Researcher: The target is a putative quinol monooxygenase from Pseudomonadota, possibly just one domain of it.

Target sequence: MIKMTLSALALGLAGVGVTTIPAAAQTPAPTYRQLDAGEHALVVRFTVLPEQRENFLRVMKARIADSRTHPAVVDFRILATADPLVFQGFESFTSRAAFQEFARTPQSHAFLTEMKSILARYLEVSFLTPLP

Starting binder sequence: DDAVFDQLSPELLAAVLKAAGKTSPSEFTDRQKRNLQNIINTYREMYGDDWPDYVADQAEFLKKEA

The predicted pose of the binder on its target:
Amino acid sequence: MIKMTLSALALGLAGVGVTTIPAAAQTPAPTYRQLDAGEHALVVRFTVLPEQRENFLRVMKARIADSRTHPAVVDFRILATADPLVFQGFESFTSRAAFQEFARTPQSHAFLTEMKSILARYLEVSFLTPLP
Amino acid sequence: DDAVFDQLSPELLAAVLKAAGKTSPSEFTDRQKRNLQNIINTYREMYGDDWPDYVADQAEFLKKEA
Repeated sequence: MIKMTLSALALGLAGVGVTTIPAAAQTPAPTYRQLDAGEHALVVRFTVLPEQRENFLRVMKARIADSRTHPAVVDFRILATADPLVFQGFESFTSRAAFQEFARTPQSHAFLTEMKSILARYLEVSFLTPLP
Repeated sequence: DDAVFDQLSPELLAAVLKAAGKTSPSEFTDRQKRNLQNIINTYREMYGDDWPDYVADQAEFLKKEA
């Protein structure tokens, strides 16, 4: 008998299969979509001062929670990297105009102001559009 | 490449220089010019035509990357 509770348990990290345990086998397949024409996206790298790492995590968790309240936001994913001082974000919005509305919120201004003391360097941003 | 400064009004250039701790455009390294261009590009995307109102606030990052 093979204990493949792994996806829920041991091997979920690589996206490889989980053991045959019924709960894992009954998990609905995840769904996803590509971005639609007109949606606007970016990737961003945050490089954090060593003494500010805890502050970054606290501020970023609040920013993620705030992003859930804005109708312009499609994705707002902030991820750790192998470097403990480097974080990678993927953000997407319903349109370029919606992104600009999000950027003009007082919360976005406050976030950028807080980042001035937290980051070792300016945000490294690349703007993206849907695959043609 | 000094083209990055052509995007700035004289008033905005003065504010950017002050925020960066510089007295003239010639004091910028090539890396600092690229970083300034990146700040400008990001703020054009965020604020559209209003970007000049905000960009000087972020120019102090250029001190960190001398």

Modeller: All structures and binding changes here are computed predictions, not observations.

Researcher: Tell me plainly whether K64E helps or harms binding.

Modeller: It harms predicted binding, so we keep the starting design. Binder K64, on helix 4, hydrogen bonds to the backbone of target K116 and L119. Glutamate cannot donate such bonds to carbonyl oxygens and finds no lasting partner. Binder E65 also loses its salt bridge to target R121. Either loss could contribute.

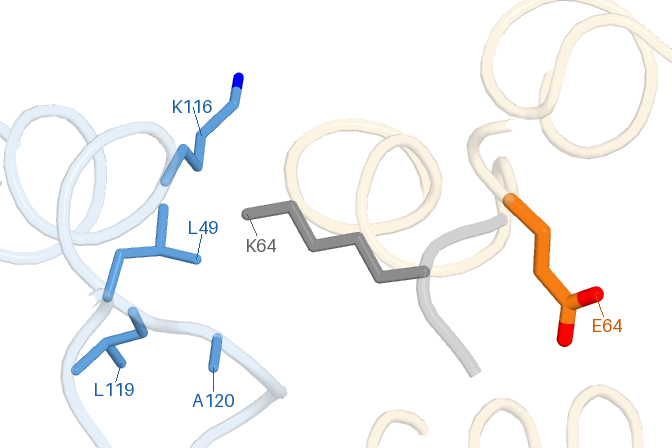
K64E near target K116 and L119, with the old side chain gray, the new one orange and target residues blue. Throughout, dashed lines are the polar contacts of just the one model drawn; only those that persist from model to model count as bonds in the text.

Researcher: Should I worry about E60T?

Modeller: No, it seems to leave predicted binding alone, and the working design stays. Binder E60, on helix 4, forms a salt bridge with target K116, which the shorter, neutral threonine only grazes. That bridge looks dispensable, perhaps because binder D57 also pairs with K116.

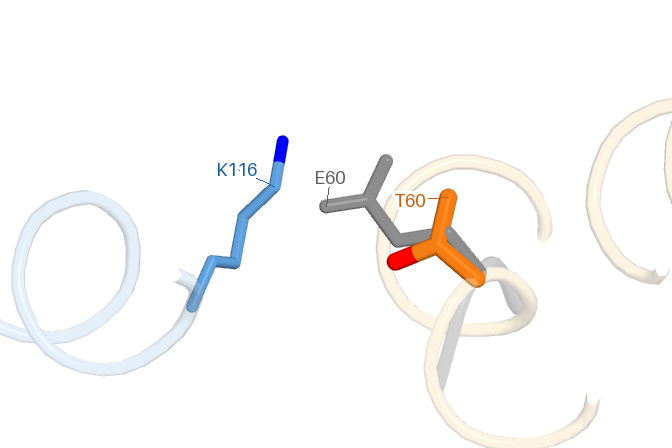
E60T beside target K116.

Researcher: Do Y43K, E60D, F61L and K64D together tend to improve or spoil binding?

Modeller: Neither, by prediction, so none is kept. Binder K43, on helix 3, gives up most of the tyrosine's contact with target Y122. D60 keeps the bridge to target K116, L61 loses target L119, and D64 drops the lysine's backbone bonds. New hydrogen bonds from binder N38 to the target V125 backbone and from binder D57 to K116 may compensate.

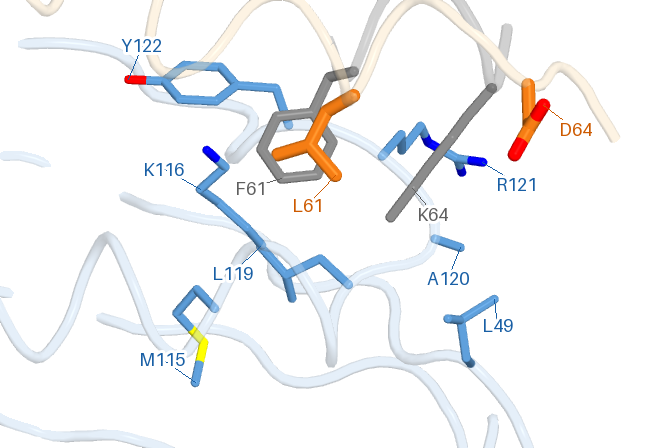
F61L and K64D near target K116, L119, A120, R121 and Y122.

Researcher: Where does a candidate with E45R, M46R and F61V stand against the working design?

Modeller: Far behind in the prediction, and it is dropped. It has no reliable bound structure, so I can only reason from the old contacts. On helix 3, binder E45 pairs with target R96 and M46 lies against target F99 and A103. Arginines would put like charge near R96 and charge on a hydrophobic patch. Valine also offers less surface than F61, which rests on target K116, L119, R121 and Y122.

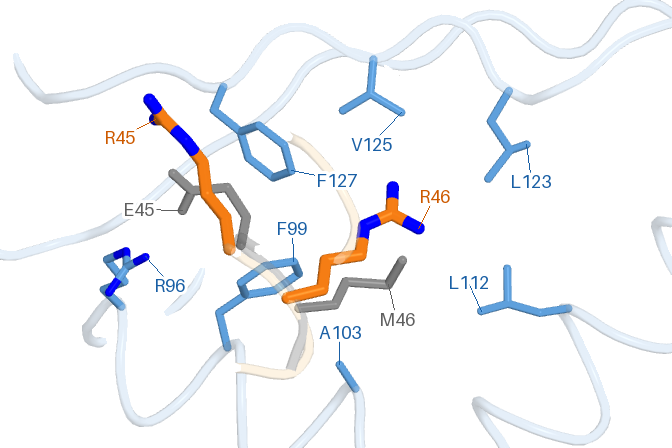
M46R and E45R laid onto the earlier design's pose, near target R96, F99, A103 and F127.

Researcher: Does combining E45W, Y54W, F61L and K64L lose affinity?

Modeller: No, predicted affinity is preserved, and the working design stands. Binder W45 trades the salt bridge for broad contact with target H40, L42, R96, F99 and F127. W54 meets target H109 as the tyrosine does. However, L61 makes only glancing contacts, and L64 cannot supply the lysine's hydrogen bonds. Gains and losses may cancel.

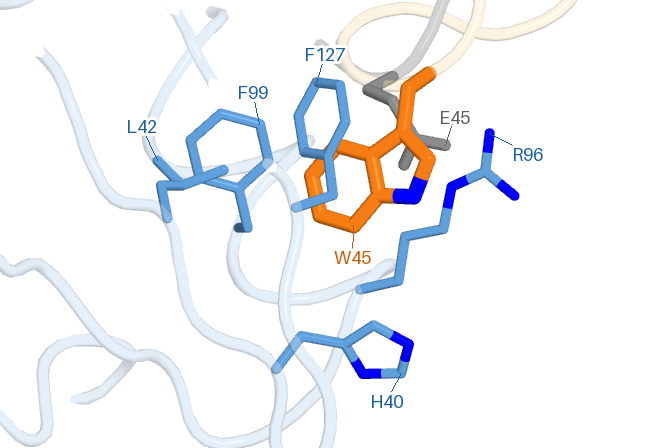
E45W among target H40, L42, R96, F99 and F127.

Researcher: Would Y43L make the binder better?

Modeller: Probably, yes. Predicted binding improves, and this becomes the working design. The contacts don't explain it: binder Y43 rests against target Y122, leucine hardly reaches it, and a few contacts elsewhere disappear. Leucine may simply suit helix 3 better.

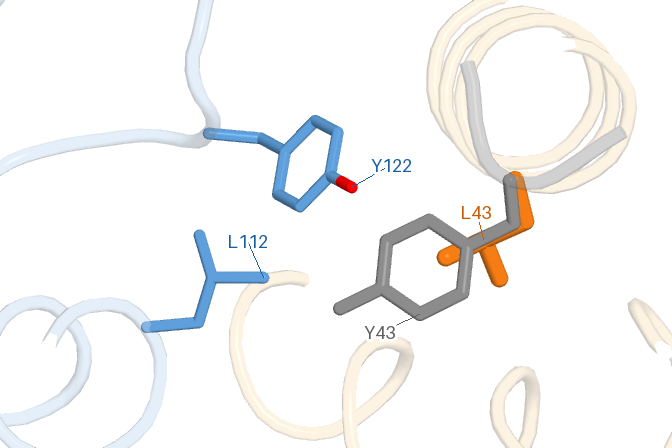
Y43L near target L112 and Y122.

Researcher: Do I39V, E45D and D57E help or harm?

Modeller: They harm predicted binding greatly, so we keep only Y43L. These conservative swaps preserve their main partners: binder V39 on helix 3 touches target Y122, D45 bridges to target R96, and E57 on helix 4 bridges to target K116. Binder Y54 loses target H109, but that hardly accounts for so large a drop.

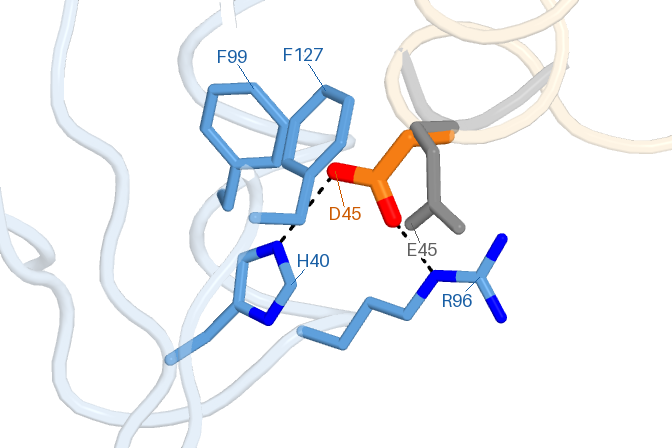
E45D with target H40, R96, F99 and F127.

Researcher: Is there reason to worry about I39R, F61Y, K64R and E65Y together?

Modeller: Yes, binding is predicted to worsen, and they are discarded. Yet contacts grow. Binder R39 and Y61 add hydrogen bonds to the backbone of target L123 and M115, respectively. R64 keeps the lysine's bonds, and Y65, in the terminal loop, engages target A120 and R121. Added positive charge near target K116 and R121 might be costly, but no mutation is isolated.

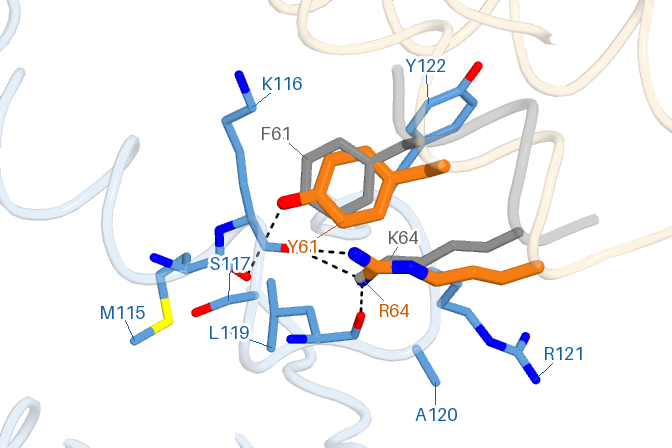
F61Y and K64R near target M115, K116, L119, R121 and Y122.

Researcher: Would M46H, G48S and Y54L improve binding or spoil it?

Modeller: They seem to do neither in the model, so nothing changes. Binder H46 retains the methionine's contacts with target F99 and A103 and adds F127. S48, in the loop after helix 3, hydrogen bonds to target R104. L54 still meets target H109, suggesting that this helix 4 position needn't be aromatic.

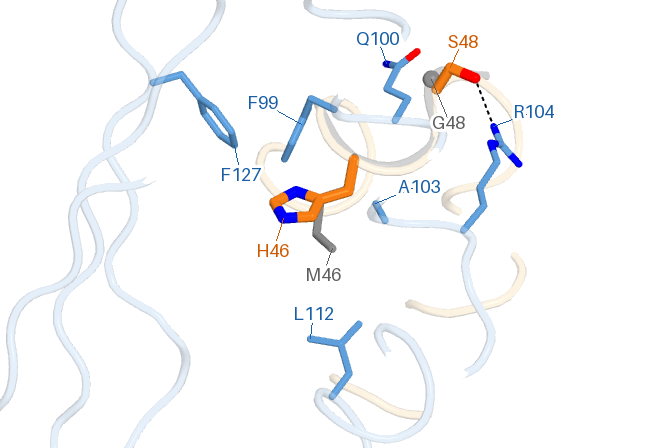
M46H and G48S near target F99, A103, R104 and F127.

Researcher: How does I39V with E60Y compare with the working design?

Modeller: It comes out ahead in predicted binding, and both mutations join Y43L. Binder V39 stays against target Y122, while Y60 replaces the salt bridge to target K116 with packing, plausibly along the lysine's hydrocarbon stem. Binder N35 and N38 gain hydrogen bonds to Y122, although F61 loses K116 and L119. I can't divide the credit.

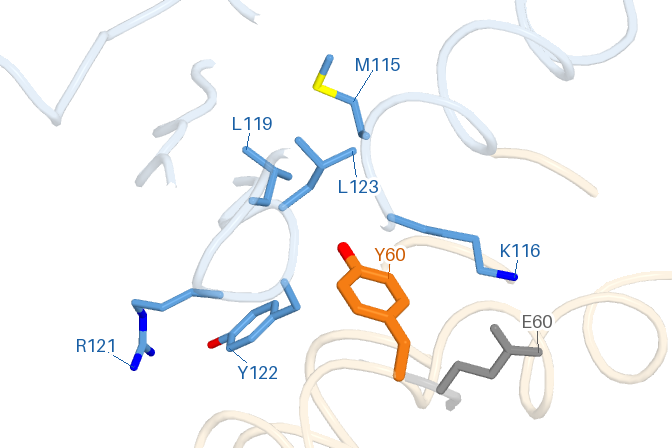
E60Y near target K116, L119 and Y122.

Researcher: Do D50E and K64R cost affinity?

Modeller: Yes, a great deal of predicted affinity is lost, so both are dropped. Binder E50, on helix 4, keeps the salt bridge to target R104, and R64 keeps the bonds to the target backbone but loses A120. Binder N35 and N38 also let go of target Y122. The longer side chains may shift the binder, though that is uncertain.

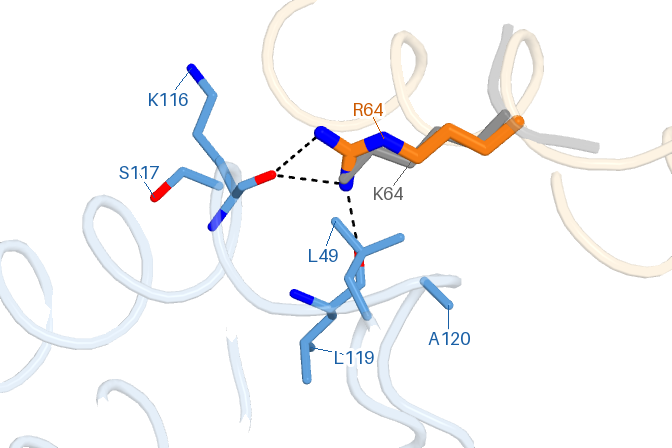
K64R near target K116, L119 and A120.

Researcher: Would F61Y alone make a better binder?

Modeller: Probably not; the prediction looks worse, and F61 stays. Here the binder's phenylalanine touches only target Y122. Tyrosine extends to target K116, L119 and R121 and hydrogen bonds to the backbone of M115 and K116. These richer contacts don't explain a loss.

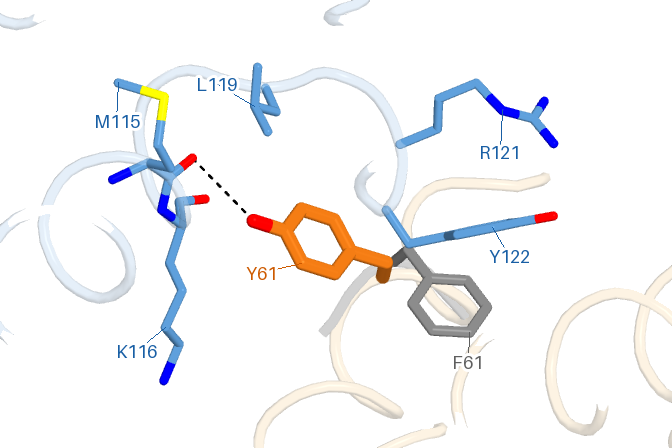
F61Y among target M115, K116, L119, R121 and Y122.

Researcher: Does F61Y paired with V39I help or harm?

Modeller: Neither, really, as modelled, so the working design is unchanged. Binder Y61 again bonds to the backbone of target M115 and K116, and I39, like valine, lies against target Y122. Since F61Y alone fares worse, isoleucine appears to offset its cost, perhaps by filling the space beside Y122 better.

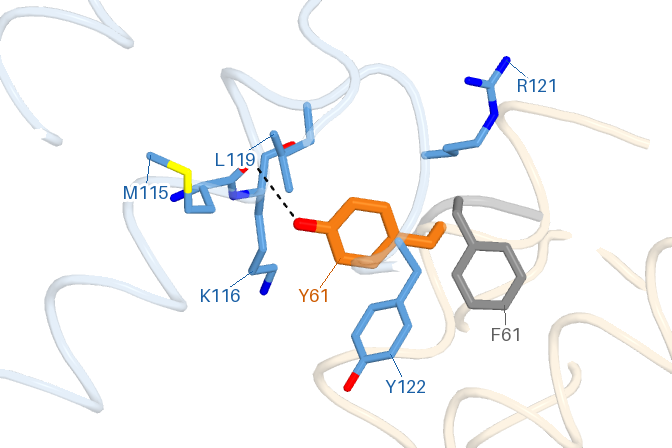
F61Y in the candidate with V39I, near target M115, K116, R121 and Y122.

Researcher: Should I be worried about V39I, E45G, F61Y and A66D?

Modeller: No, they should enhance predicted binding, and all are carried forward. Binder I39 and Y61 behave as in the previous candidate, which points to E45G, A66D or both. G45 gives up the glutamate's contacts with target H40, R96 and F127, keeping only the backbone bond to Q100. Terminal D66 brushes target R121, where alanine has no steady partner. Its negative charge may suit that arginine, and the R96 bridge appears unnecessary.

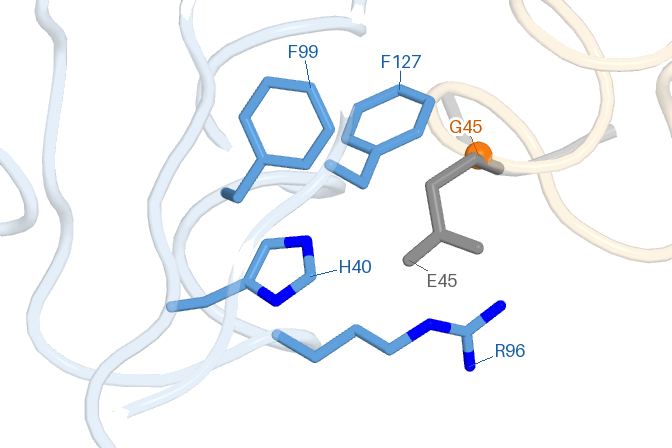
E45G near target H40, R96, F99 and F127.

Researcher: Do D6A, I39Q, M46F and Y61M tend to improve or spoil binding?

Modeller: They spoil predicted binding badly, and none is kept. Binder position 6, on helix 1, has no stable target contact either way. Q39 puts a polar group against target Y122. F46 adds target V125 and F127 to the methionine's partners, but could crowd that patch. M61 loses the tyrosine's backbone bonds and its contact with target K116. Any of these might contribute.

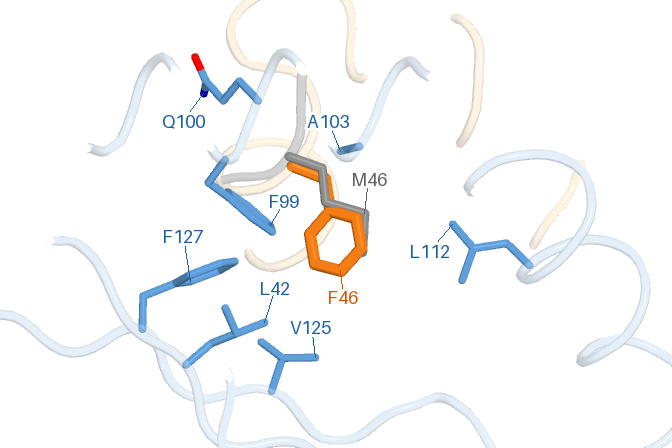
M46F among target F99, A103, L112, V125 and F127.

Researcher: Where does a candidate with A19G, N35A and Y60E stand?

Modeller: Ahead of the working design in predicted binding, so it takes over. Binder E60 regains the salt bridge to target K116 in place of tyrosine's packing. Positions 19, on helix 2, and 35, on helix 3, have no steady target contact before or after. The bridge might help, but it looks dispensable in E60T, so indirect effects are also plausible.

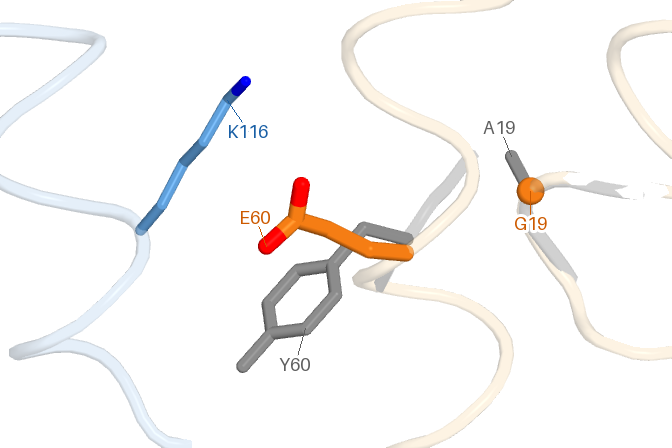
Y60E and A19G, with target K116.

Researcher: Which design is best overall?

Modeller: That last candidate, predicted to bind far better than the start, with a confidently modelled interface. Its net mutations are A19G, N35A, Y43L, E45G, F61Y and A66D.

Final binder sequence: DDAVFDQLSPELLAAVLKGAGKTSPSEFTDRQKRALQNIINTLRGMYGDDWPDYVADQAEYLKKED

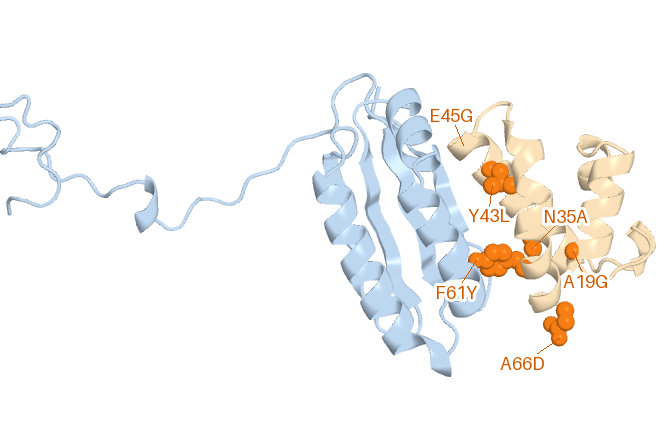
The whole final complex, with the target pale blue, the binder pale orange and side chains that differ from the start as orange spheres.

Researcher: What does this target want from a binder?

Modeller: The predictions favor hydrophobic packing from helix 3 and charge pairing from helix 4. Binder I39 and T42 rest on target Y122, M46 covers target F99, A103 and L112, and Y47 lies along target A103, R104 and H109. Position 39 does best with isoleucine or valine. Leucine beats tyrosine at 43, and glycine suffices at 45.

On helix 4, they favor aspartates at 50 and 57, facing target R104 and K116, and a lysine at 64 bonding to the target backbone. Positions 54 and 60 are more tolerant. The best designs have an aromatic ring at 61 against target Y122, though tyrosine's value depends on the other mutations.

They disfavor K64E on its own. Arginine at 39, 45, 46 or 64, and glutamate at 50 or 57, appear only in poorer combinations, so they warrant caution without individual blame. Extra contacts alone are no guarantee of better predicted binding.